The starting design was a nanobody directed at a DUF6950 family protein from Klebsiella variicola.

Target sequence: MNNIYKIAEDVLSKPFIQGENDCNILALRVLDEVAGTEWVKVAKYKTLKAGYKQLKSLGYTYTIDIIKEYADEVTHTIDGDIWVDNEDNHTLALVMSDRLVRVNSEHDGFTLSHKNNKGTYYRIRK

Starting nanobody: DVQLQESGGGLVQAGGSLRLSCAASGSVSRFLLMGWWRQAPGKEREFVARINIIGVPSLADSVKGRFTISIDSAENTLALQMNRLKPEDTAVYYCFALRRRSYWGQGTQVTVSS

Every structure and every change in binding described here was predicted, not measured. Residues are numbered sequentially along each chain, not by an antibody scheme.

Let us begin with how the binder sat. Its L32 and L33 in CDR1, with F96 and L98 in CDR3, covered a largely hydrophobic patch that included target W39, V42, L58 and Y60. Framework residues W37 and F47 leaned on target L58 and G59, respectively.

CDR2 supplied most of the polar contacts. Binder R50 formed a salt bridge with target E69 and hydrogen bonds to target Y60 and the G59 backbone. Binder N52 also hydrogen-bonded to that glutamate, V56 rested against it, and I54 lay on target Y70. Over in CDR3, R100 paired with target E38 but sat near the like charge of target K41.

## Mutant 1: L33Y and V56A

With L33Y and V56A present, the binder's hold on the target was predicted to loosen. The tyrosine kept contact with target Y60 and reached W39, but exchanged leucine's packing on target L58 for a hydrogen bond to its backbone. The small alanine only grazed target E69, and binder N52 lost its bond to that residue. Either edit could have been responsible. The starting design remained the parent, meaning the best design so far, on which the next mutant was built.

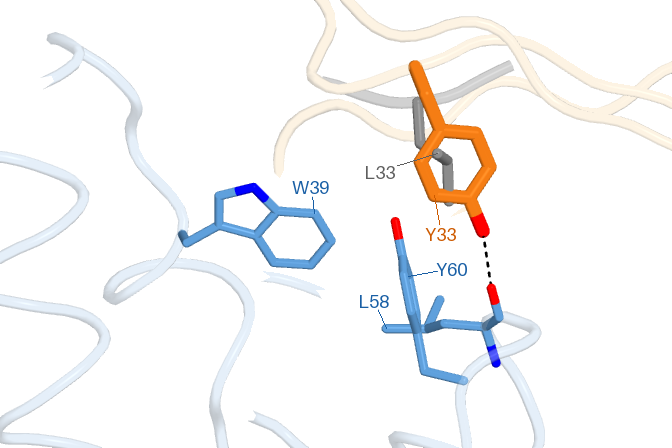
The L33Y edit, with the old side chain in gray, the new one in orange, and target W39, L58 and Y60 in blue. These views use one predicted model apiece and draw its polar contacts as dashes; the text follows the consensus of the predictions, so the two can differ.

## Mutant 2: I53E

In models of the complex, the I53E mutant bound more favorably than the parent. The isoleucine in CDR2 had hardly reached target T37 and Y70, whereas glutamate lay against Y70 and hydrogen-bonded to it. A carboxylate is a natural partner for a tyrosine hydroxyl, which probably explains the gain. Elsewhere, binder W37 met target S57, while binder L32 slipped off target T37 and V42 and binder R100 lost its salt bridge. I53E was carried forward.

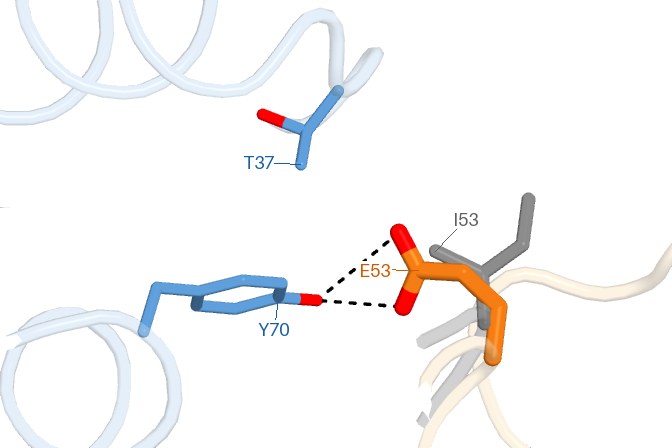
The I53E edit beside target T37 and Y70.

## Mutant 3: V56R and R100W

Relative to the parent, V56R with R100W was expected to bind far worse. The new arginine still rested on target E69, but it formed no salt bridge and brought a positive charge near target R125. At binder position 100, tryptophan removed the like-charge encounter with target K41 yet found no lasting partner. Repulsion from R125 may have hurt, although the two edits could not be separated. Neither was kept.

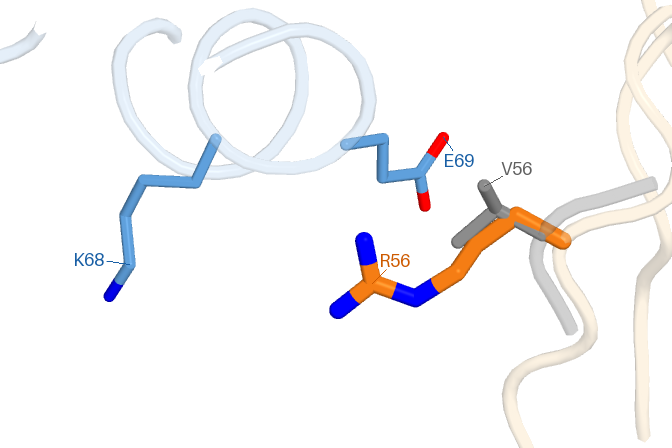
The V56R edit with target K68 and E69.

## Mutant 4: L33F and V56I

The edits here were L33F and V56I, and their computed effect was a looser hold. In this parent, binder L33 touched target W39 and Y60, and phenylalanine added target L58. Isoleucine, though larger than valine, nearly lost touch with target E69, and binder W37 came away from target S57. Extra bulk at either site may have disturbed the fit, and the parent stayed.

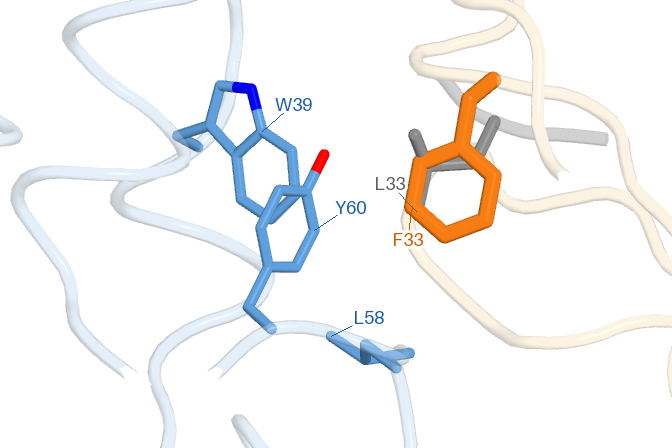
The L33F edit among target W39, L58 and Y60.

## Mutant 5: R101T

Judged against the parent, the R101T mutant's predicted hold was neither firmer nor looser. Neither arginine nor threonine at this CDR3 position made a persistent contact, so the target seemed indifferent to the lost charge. The edit was not adopted.

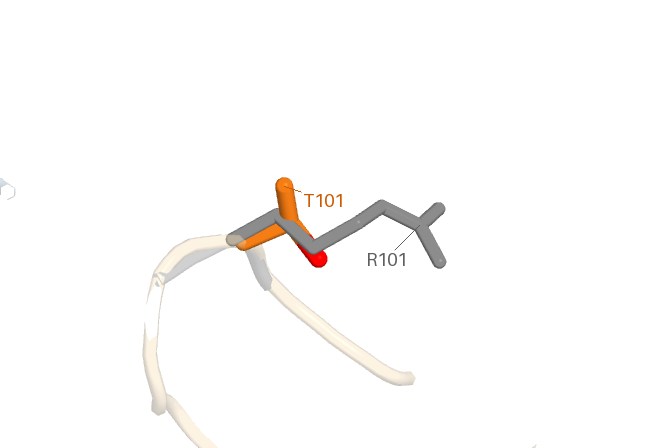
The R101T edit, with no target residue near enough to be drawn.

## Mutant 6: L32E

Once L32E was in place, the modelled hold loosened sharply. The CDR1 leucine had rested on target W39. Glutamate touched both W39 and V42 of the target, but came close to its E38, and binder W37 again left target S57. A carboxylate is costly to pull out of water, especially beside another negative charge, and that was the likely trouble. The leucine stayed.

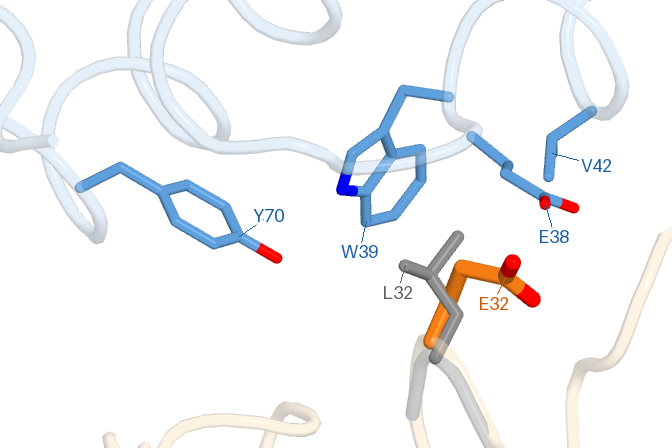
The L32E edit with target E38, W39, V42 and Y70.

## Mutant 7: E53R

In the modelled complex, the E53R mutant bound less favorably than the parent. Arginine gave up both the packing and the hydrogen bond with target Y70, bonding instead to the backbone of target G36. This suggested that the particular partnership with Y70 was worth more than a hydrogen bond elsewhere. Glutamate was retained.

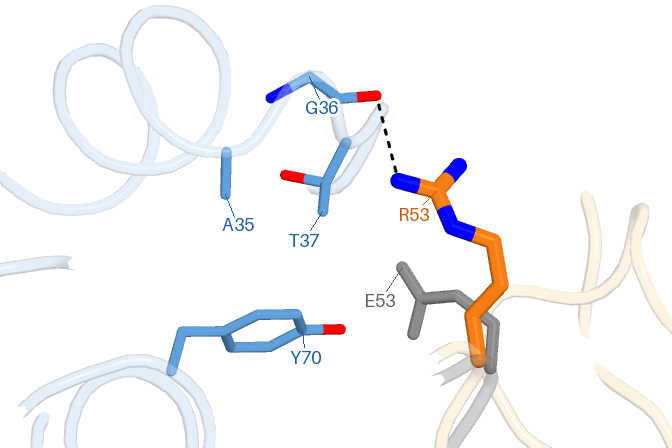
The E53R edit with target A35, G36, T37 and Y70.

## Mutant 8: S58G

Compared with the parent, S58G was predicted to bind better. Neither serine nor glycine at this CDR2 position engaged the target steadily, so the contacts offered no explanation. Glycine permits backbone shapes that other residues disfavor and might have helped the loop settle, but that is conjecture. S58G joined I53E in the parent.

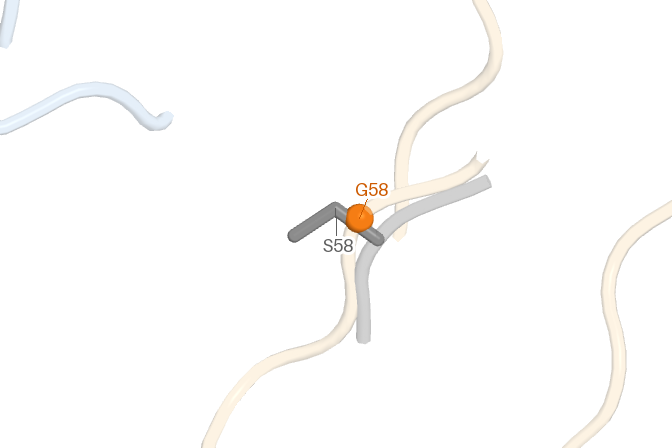
The binder's S58G edit, with no target residue within drawing range.

## Mutant 9: N52Q and R99L

Next came N52Q with R99L, and the predicted effect was a much looser hold. Glutamine kept asparagine's hydrogen bond to target E69, added one to target Y60 and pressed on target Y70. Binder I54 and V56 gained contacts too. However, binder E53 lost its grip on target Y70, and binder L98 left target W39. Position 99 in CDR3 only brushed target V42, before and after.

The longer glutamine may have displaced its neighbor, though a cost from R99L could not be excluded. The new hydrogen bonds did not rescue this mutant, and both edits were dropped.

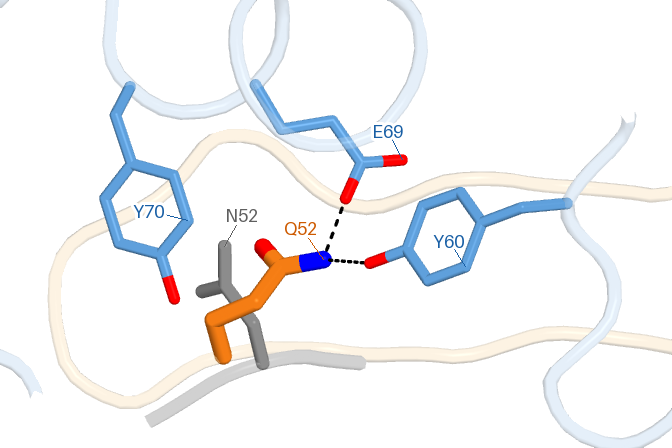
The N52Q edit with target Y60, E69 and Y70.

## Mutant 10: L32E

Set against the parent, which now carried S58G, the L32E mutant's computed hold was far looser. This time leucine and glutamate both lay on target W39 and V42, and binder L33 even picked up target L58. With the packing partners preserved, suspicion fell more squarely on the charge, again placed against a hydrophobic surface near target E38. The parent was unchanged.

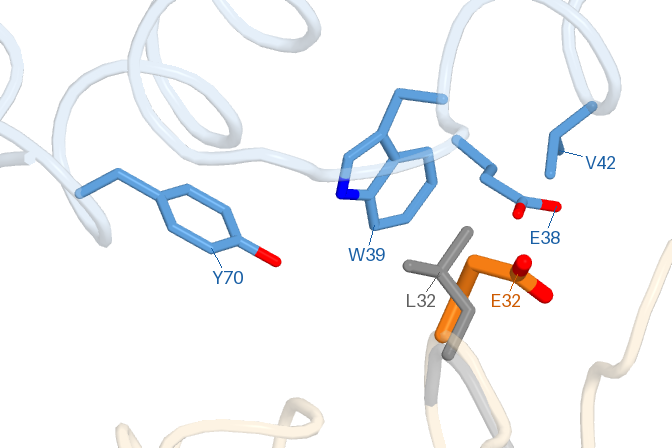
The L32E edit alongside target E38, W39, V42 and Y70.

## Mutant 11: L33E and I54Y

With L33E and I54Y together, the hold was expected to loosen greatly. Binder L33 had leaned on target Y60. Glutamate kept that contact, added a hydrogen bond there and reached target W39, but it also approached the negative target E69, which lost its bond from binder N52. Tyrosine at binder position 54 stayed on target Y70 and bonded to the backbone of target A35. Charge repulsion was a plausible cause, but neither edit was tested alone, and neither was kept.

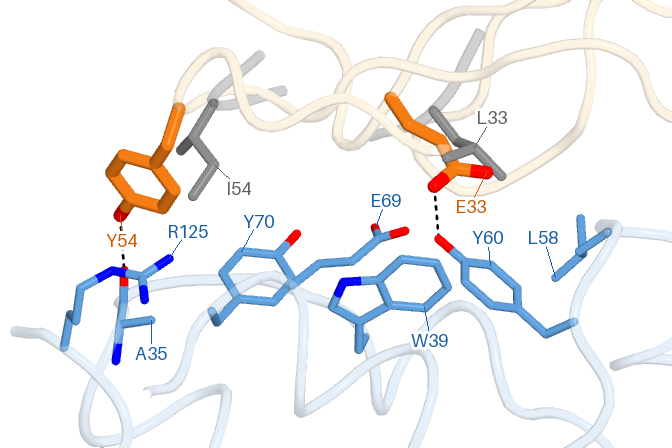
The L33E and I54Y edits with target A35, W39, L58, Y60, E69, Y70 and R125.

## Mutant 12: V28I and S102L

In the computed complex, the mutant carrying V28I and S102L bound more favorably than the parent. Position 28 in CDR1 had no regular contact with the target either way. In CDR3, serine had also been idle, but leucine reached target L58. Binder L33 regained that same residue, and binder W37 hydrogen-bonded to the backbone of target S57. Fuller burial of the target's leucine was an appealing explanation, although V28I may have contributed indirectly. Both edits were carried forward.

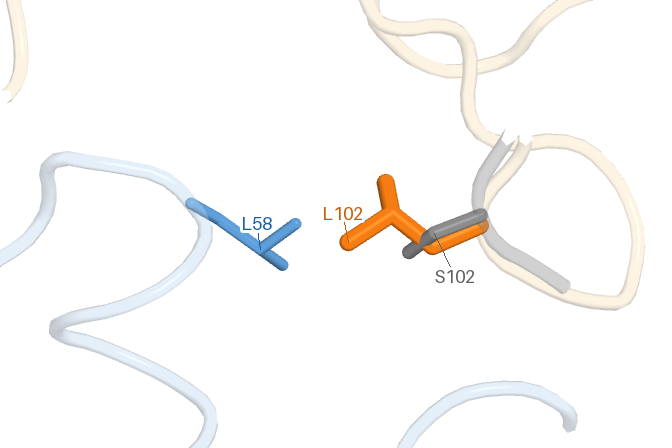
The S102L edit beside target L58.

## Mutant 13: L33M

Relative to this new parent, L33M was predicted to bind worse. Methionine touched target L58 and Y60 just as leucine had, so the contacts did not account for the loss. Perhaps the flexible, unbranched chain fitted less snugly or cost more to hold still. Leucine was retained.

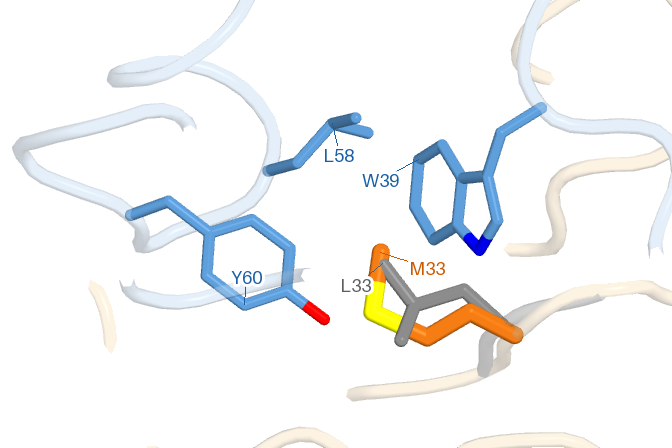
The L33M edit among target W39, L58 and Y60.

## Mutant 14: L33K

The edit was L33K, and the modelled effect was a far looser hold. Lysine abandoned target L58 and Y60 for a salt bridge with target E69, and the binder sat differently on the target. An attractive charge pair apparently could not replace hydrophobic packing here. The edit was discarded.

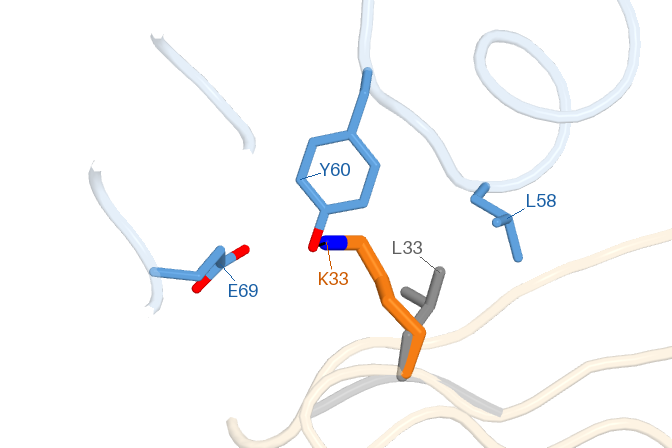
The L33K edit with target L58, Y60 and E69, with the old binder laid onto the new pose.

## Mutant 15: L33F and E53G

Judged against the parent, the mutant with L33F and E53G had a much looser predicted hold. Phenylalanine added target W39 to leucine's contacts with target L58 and Y60. Glycine, lacking a side chain, forfeited glutamate's interactions with target Y70, and binder W37 lost its bond to target S57. The result agreed with earlier mutants at both positions, without showing which edit cost more. The parent stood.

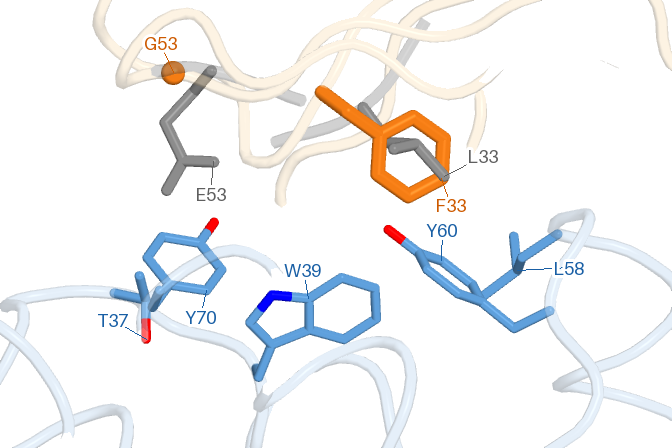
The L33F and E53G edits with target T37, W39, L58, Y60 and Y70.

## Mutant 16: L32I

With L32I present, the binder's hold was predicted to stay about the same. Isoleucine remained on target W39 and traded target V42 for E38. An uncharged side chain thus seemed acceptable beside E38, supporting the idea that charge had been the problem with L32E. The edit was not carried forward.

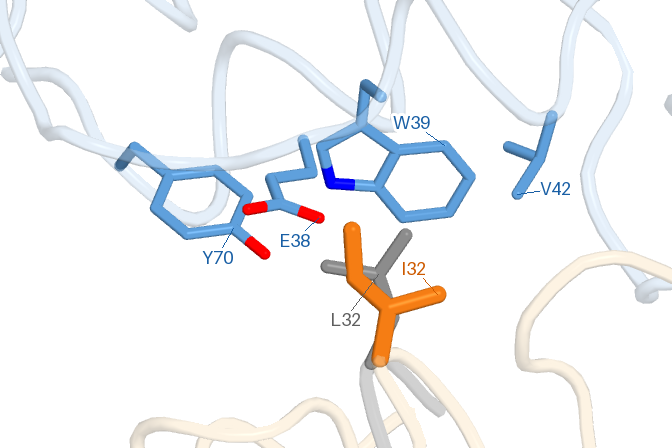
The L32I edit with target E38, W39, V42 and Y70.

## What the predictions favored

The best design overall was mutant 12, which carried V28I, I53E, S58G and S102L. It was predicted to bind far better than the starting design, and its interface was modelled with confidence.

Final nanobody: DVQLQESGGGLVQAGGSLRLSCAASGSISRFLLMGWWRQAPGKEREFVARINEIGVPGLADSVKGRFTISIDSAENTLALQMNRLKPEDTAVYYCFALRRRLYWGQGTQVTVSS

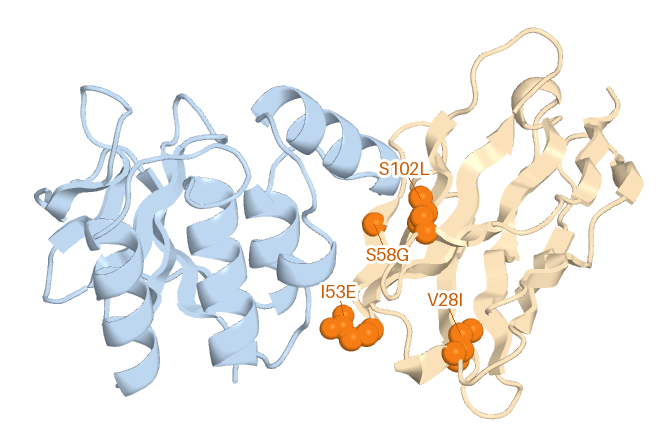
The whole final complex, with the target in pale blue, the binder in pale orange, and the side chains that differ from the start as orange spheres.

So what did this target want? First, the predictions favored aliphatic side chains over its W39, V42, L58 and Y60, supplied by binder leucines 32, 33, 98 and 102, the last introduced together with V28I. Position 32 also accepted isoleucine. At position 33, every mutant that replaced leucine fared worse, although only methionine and lysine were tried alone. Binder W37 and F47 extended this surface onto target S57 and G59.

Second, they favored polar partners for target E69 and Y70. In the final design, binder R50 and N52 held the glutamate and binder E53 held the tyrosine, with V56 and I54 packed alongside. Glycine was also preferred to serine at binder position 58, for reasons the contacts did not reveal.

Finally, the predictions argued against a negative charge at binder position 32, against charge at 33, and against breaking the link between binder E53 and target Y70. Larger residues at binder positions 52 and 54, and replacements at 56, appeared only in unfavorable pairs, so those warnings were softer. Time and again, an added contact failed to pay when it came with a nearby like charge or the loss of a well-placed interaction.